The target was a nucleotidyltransferase family protein from Coriobacteriia, possibly a single domain of it.

Target sequence: MANSFESSLGGHVGPKDLTDTLGHRASRVLGIGELRQIIVPLARRRRIASVSIFGSYARGEADADSDIDILVDRGGGKLTRILGLGTEVERATGKTVDIYDISELMPGPFREAVLREKFDL

Starting minibinder: MSERGWATLYEVQRELNEAGVPVNASEELQDRAQDLLEYVARPDHDEAEARRKVDGLKRIIARLKAAQ

A model of the two together, with the target as the first chain:
């Protein structure tokens, strides 16, 4: 459906419509600074001291449909802390969010890749 | 946590988001969510029991959504 893609924002690329809406965030790649500004305050409210991204966002390879992959260290707190953070970041960004806690990652190639790729926010 | 455990966490995350219900919307929801997550964090958890816990949690989420 061509007009759903174009008519919502089609003639307005030059104006400010693309800068500050949830629809704008969901339709584009978010910058690292933007992710930090969204994610860090939400994590702090849940007493999560360490939050990083990994995957395509950390590698600079994200596209508009990419998940935001987040690694936290919840510091021994309850697992529902990471659940609450995930739902709030999804709501704020319109993106699918996958959250992992470092203490819950099984040893192996995935854990090693995450730790190698992570970018601390 | 196994891949199945993470998948369960993400299922719950999306259910809460779709319903517009924060996990701390009630003490019951928060306790049940914590119980479910601790259970699926076990590498030897039983998938049928995990599904029962998820289904119970979804009923709580639906009740809270309806009450908003």
């Amino acid at each position: 459906m061509a007009n759903s893609f174009e008519s919502s924002l089609g003639g307005h690329v030059g104006p400010k419509d693309l800068t500050d809406t949830l629809g704008h965030r969901a339709s584009r790649v978010l910058g690292i600074g933007e992710l930090r500004q969204i994610i860090v305050p939400l994590a702090r409210r849940r007493r999560i001291a360490s939050v990083s991204i990994f995957g395509s966002y950390a590698r600079g390879e994200a596209d508009a449909d990419s998940d935001i992959d987040i690694l936290v260290d919840r510091g021994g707190g309850k697992l529902t802390r990471i659940l609450g953070l995930g739902t709030e970041v999804e709501r704020a960004t319109g993106k699918t969010v996958d959250i992992y806690d470092i203490s819950e990652l099984m040893p192996g190639p995935f854990r090693e890749a995450v730790l190698r790729e992570k970018f601390d926010l | 946590m196994s891949e199945r455990g993470w998948a369960t966490l993400y299922e719950v995350q999306r259910e809460l988001n779709e319903a517009g219900v924060p996990v701390n919307a009630s003490e019951e929801l928060q306790d049940r969510a914590q119980d479910l997550l601790e259970y699926v964090a076990r590498p030897d958890h039983d998938e049928a029991e995990a599904r029962r816990k998820v289904d119970g949690l979804k009923r709580i989420i639906a009740r809270l959504k309806a009450a908003q």

The structures and binding effects described here all came from model predictions, and experiments might show something different.

The first mutant was M1R. The binder's opening methionine lay against the target's L79 and made a backbone-to-backbone hydrogen bond with its E104. The change was predicted to impair binding severely, and the mutant could not be placed on the target with confidence. Arginine retains the backbone atoms for that bond, so the trouble may have been a charge arriving beside a hydrophobic leucine. The starting design remained the template, the best design so far, on which each new mutant was built.

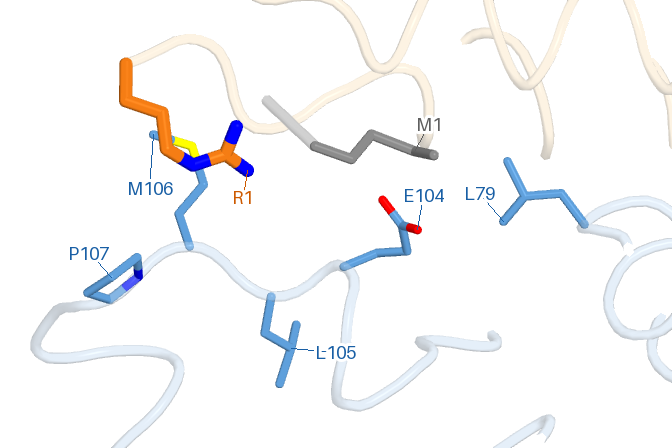
M1R laid onto the earlier pose near target L79 and E104, with the old side chain gray, the new one orange and target residues blue, as in all the close-ups. Only one of the repeated predictions is pictured each time, with dashes for its possible hydrogen bonds; the text counts only contacts that most of the models share.

Next came R14L+Q30K. R14, on the binder's first helix, had no steady contact, while Q30, on the second, grazed the target's T80. The pair was expected to hurt badly, and no reliable pose emerged. Such slight contacts explained little, and the blame could not be divided between the changes.

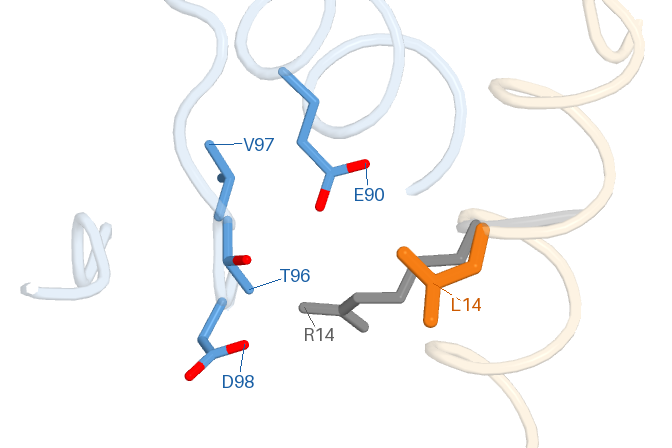
R14L laid onto the earlier pose, with target E90, V97 and D98.

In S2V+L16F, a loop serine that brushed the target's M106 changed along with a first-helix leucine that rested on the target's L83 and T87. This was expected to be a much weaker binder, with no trustworthy placement. A rigid aromatic ring may have fitted poorly where leucine met the target helix, although the valine could also have contributed.

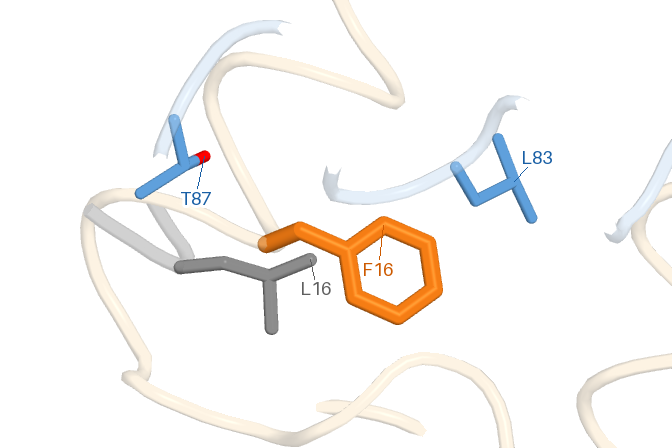
L16F beside target L83 and T87.

M1Y+L16D altered both the methionine on the target's L79 and the leucine on its L83 and T87. The modelled interface deteriorated sharply, leaving the pose uncertain. Aspartate would be costly to bury against L83, and tyrosine might not pack as flexible methionine did, but neither was tested alone.

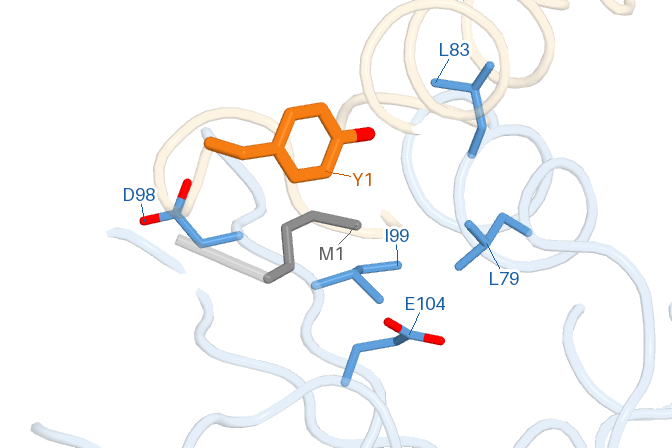
M1Y laid onto the earlier pose, with target L79, L83 and E104.

V21I+N24D lay in the loop between the binder's first two helices. V21 only skimmed the target's R91, and N24 had no lasting contact. Together they were predicted to improve binding. Neither new residue touched the target steadily, though the binder's W6 gained packing against the target's I82. The benefit may have come indirectly, through the shape or charge of the loop, and could not be credited to either change. This mutant became the template.

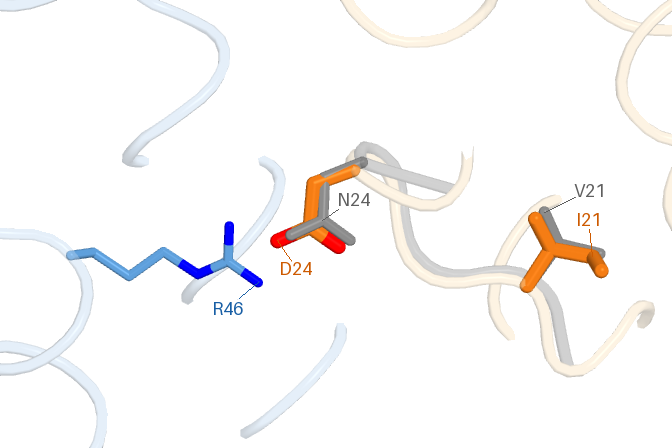
V21I+N24D, shown with target R46.

L9F+L16N replaced leucines on the first helix: L9 sat against the target's I82 and L83, and L16 against its L83 and T87. The combination was predicted to be very harmful, and it gave no dependable pose. Added bulk at one position or a polar amide at the other could have spoiled the fit around L83. Leucine seemed well suited to position 16, but each of its replacements had come with a second change.

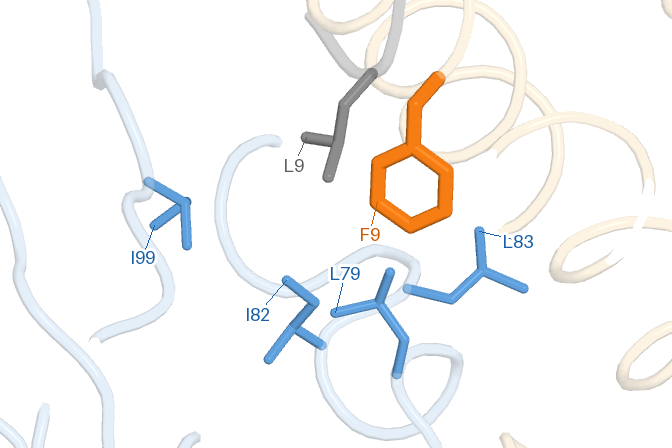
L9F among target L79, I82, L83 and I99.

Q30E was a single change to the second-helix glutamine that lightly touched the target's T80. The modelled interface improved. Glutamate packed against T80 and formed a hydrogen bond with it, while the binder's W6 lost its contact with the target's I82. A carboxylate is a good acceptor for a threonine hydroxyl, and the target's nearby K78 may also have favored a negative charge. E30 joined the template.

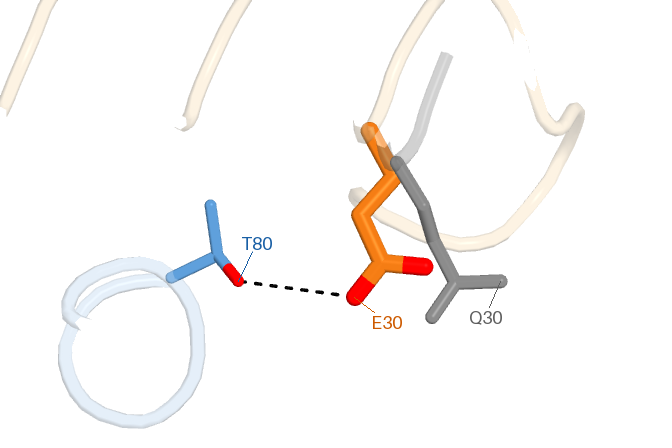
Q30E next to target T80.

N17Q+P22K followed. On the first helix, N17 lay against the target's T87 and hydrogen-bonded to its E90, whereas the loop residue P22 had no steady partner. The mutant was expected to bind far more weakly. Q17 lost the hydrogen bond and only brushed T87 and R91, and K22 found nothing to hold. Either the longer amide or the loss of a loop-stiffening proline might have been responsible.

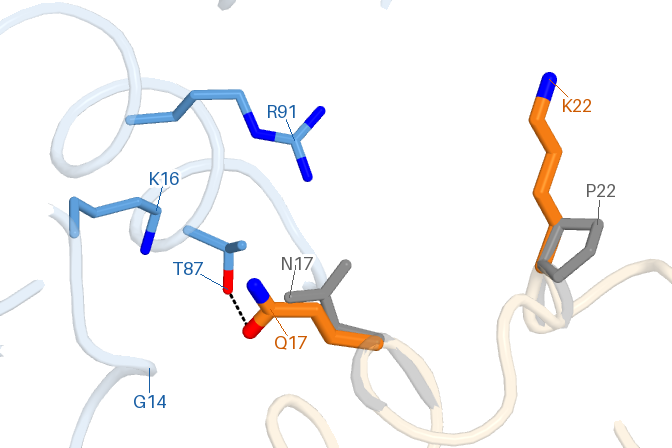
N17Q+P22K with the old binder laid onto the new pose, showing target G14, K16, T87 and R91.

N17Q was then tried alone, again replacing the asparagine that met the target's T87 and E90. It too was predicted to impair binding greatly, so the proline change was not needed for a large loss. Q17 packed on T87 without bonding to E90. The binder's Y10 came away from the target's D98 and Y100, its Q13 shifted from the target's G86 to G84, and its M1 gained packing on the target's E104. These shifts suggested that glutamine disturbed the seating of the whole helix.

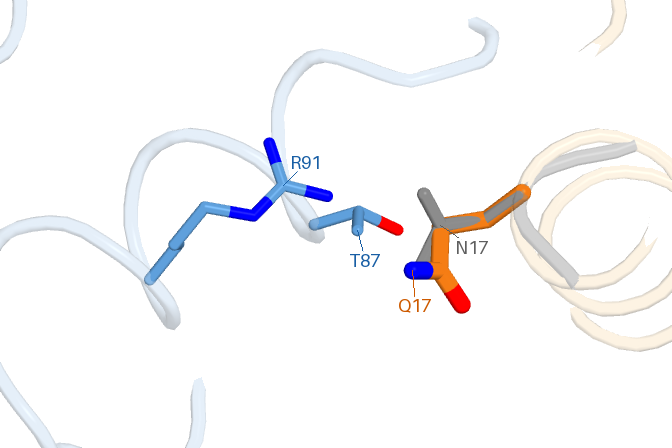
N17Q with the old binder laid onto the new pose, beside target T87 and R91.

V23S changed a loop valine that leaned on the target's T80. It was expected to hurt considerably, and the binder no longer had a convincing pose. Serine is smaller and polar, so it probably could not supply the nonpolar cover that valine gave this part of the target helix.

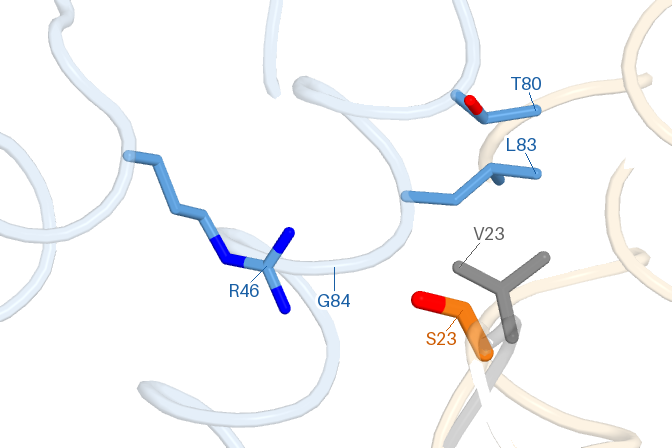
V23S laid onto the earlier pose, with target T80, L83 and G84.

I21R, in the same loop, replaced an isoleucine in only glancing contact with the target's R91. The prediction was a much weaker binder whose position was unresolved. Repulsion between the arginines was one plausible cause. Another was that the loop needed a branched hydrophobic residue, such as valine or isoleucine, to hold its shape.

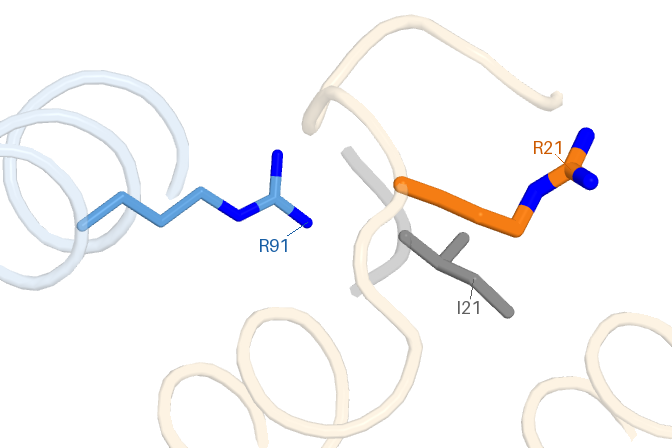
I21R laid onto the earlier pose near target R91.

Y10S shortened a first-helix tyrosine that packed along the target strand at D98, I99 and Y100 and hydrogen-bonded to the backbone of I99. The change was predicted to be helpful. Serine merely grazed D98, so the contacts did not explain the gain. Perhaps the large ring had been awkward to accommodate against the strand, and an extensive contact was not necessarily a favorable one. S10 was carried into the template.

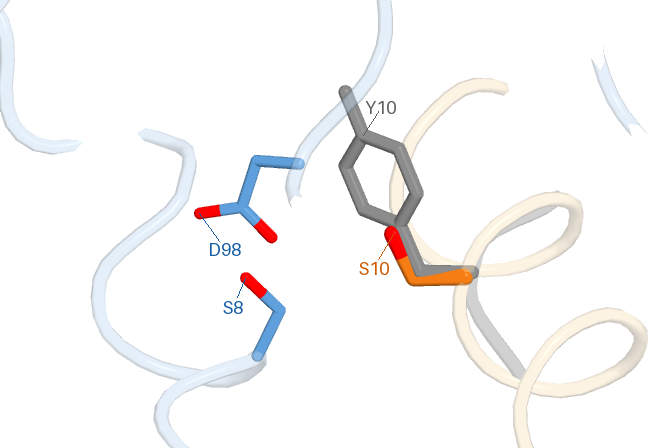
Y10S with the old binder laid onto the new pose, showing target S8 and D98.

E30K reversed the charge of the binder residue that packed against the target's T80 and hydrogen-bonded to it. The modelled interface deteriorated markedly. Lysine hardly reached T80, the binder's V23 lost that threonine too, and its Q34 gave up both packing and a backbone hydrogen bond with the target's L79. Lysine cannot accept a hydrogen bond and may have been repelled by the target's K78. This also made K30 a reasonable suspect in R14L+Q30K.

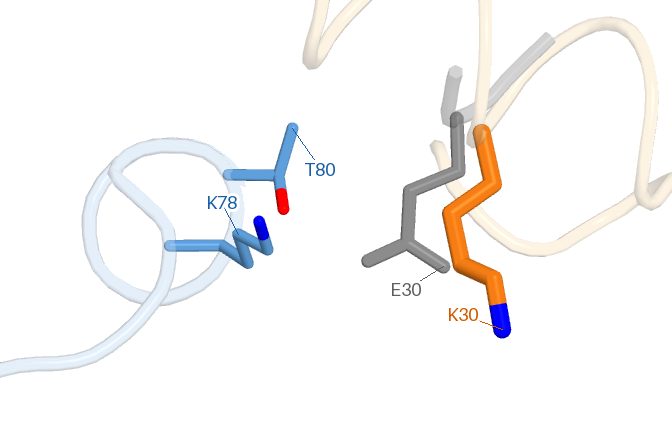
E30K beside target K78 and T80.

A33T+L37W enlarged neighbors on the second helix. A33 was in faint contact with the target's T80 and L83, and L37 nestled against its L79, T80 and L83. The pair was predicted to be highly harmful, with no well-defined pose. Tryptophan may have overfilled the space, though threonine, a poorer helix former than alanine, could have shared the blame.

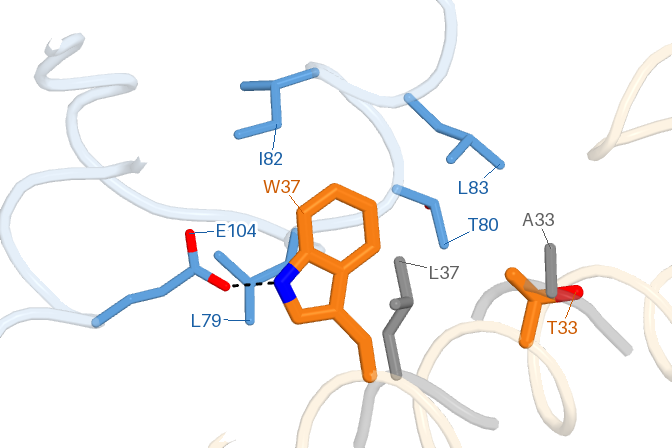
A33T+L37W against target L79, T80, I82 and L83.

N17F returned to the binder's asparagine, which in this template hydrogen-bonded to the target's E90 and R91 and packed on R91. The change was predicted to be harmless, though no real gain. Phenylalanine lay against both residues, so contact with their long side chains may have made up for the lost hydrogen bonds. Position 17 apparently did not require a polar residue, even though glutamine had fared poorly on an earlier template. The template kept N17.

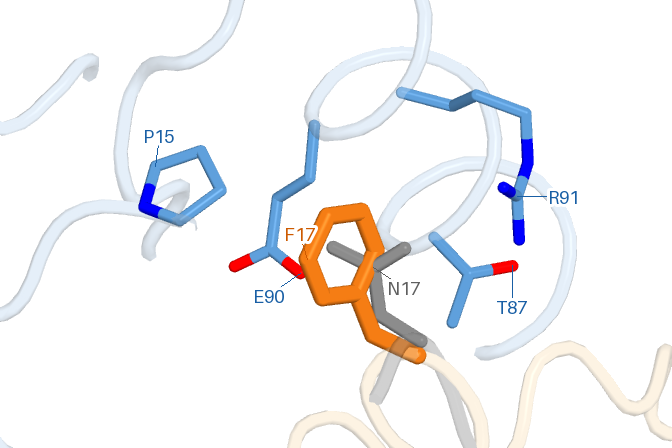
N17F with target T87, E90 and R91.

R14E+E30D changed a first-helix arginine that now just touched the target's E90, together with the glutamate bonded to the target's T80. It was expected to be a far weaker binder, and its placement was unreliable. The shorter aspartate may have fallen short of T80, or the new glutamate may have been repelled by E90. The pair could not separate these explanations.

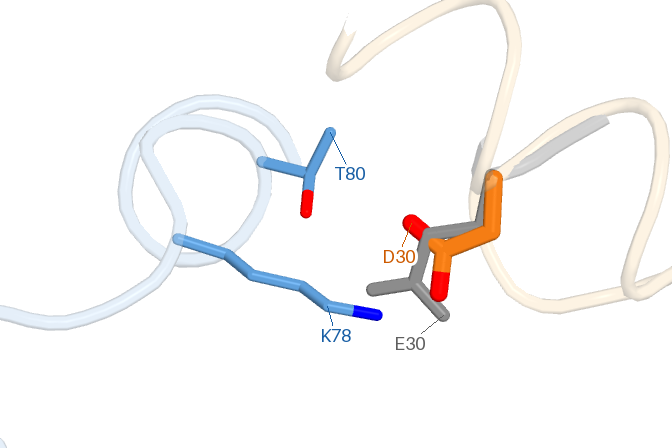
E30D laid onto the earlier pose, with target K78 and T80.

D31E lengthened a second-helix aspartate that brushed the target's K78. Predicted binding was essentially unchanged. Glutamate made no steady contact, which suggested that this position lay at the edge of the interface and contributed little. The template kept D31.

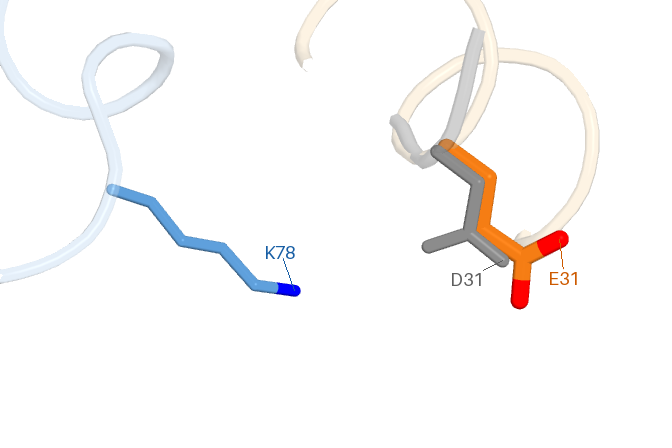
D31E near target K78.

The best design overall therefore carried V21I+N24D+Q30E+Y10S. It was predicted to bind far better than the starting design, and its interface was modelled with confidence.

Final sequence: MSERGWATLSEVQRELNEAGIPVDASEELEDRAQDLLEYVARPDHDEAEARRKVDGLKRIIARLKAAQ

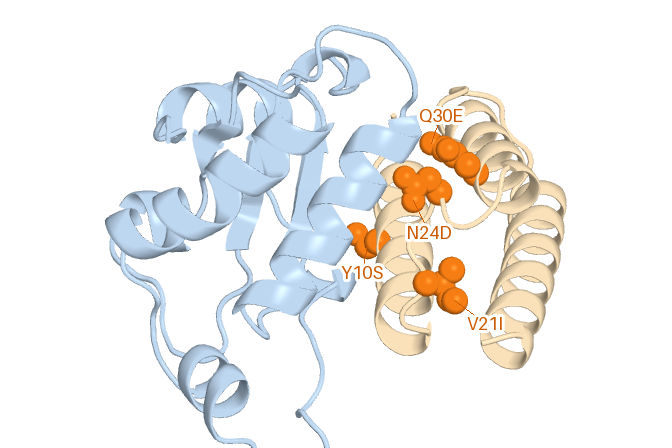
The whole final complex, with the target pale blue, the binder pale orange and the side chains that differ from the start as orange spheres.

For this target, the predictions favored a close-fitting hydrophobic surface around its L79, I82 and L83. The binder supplied that with L9, V12, L16, V23 and L37, while its W6 reached the target's I82, Y100, E104 and L105. Mutants with aromatic or polar replacements in this patch all fared poorly, although only V23S was tested alone.

Around that patch, the modelled interface relied on well-placed polar groups. Glutamate at binder position 30 bonded to the target's T80, and the binder's Q34 bonded to the backbone of L79 and T80. The binder's Q13 held the target's E90 and the backbone of V97, though neither glutamine was ever varied. Position 17 accepted asparagine or phenylalanine opposite the target's E90 and R91, but glutamine was disfavored.

Elsewhere, the predictions preferred a small serine to tyrosine at binder position 10, facing the target strand, and supported keeping methionine at position 1 and a branched hydrophobic residue at 21. They argued against arginine at 1 or 21, lysine at 30 and serine at 23.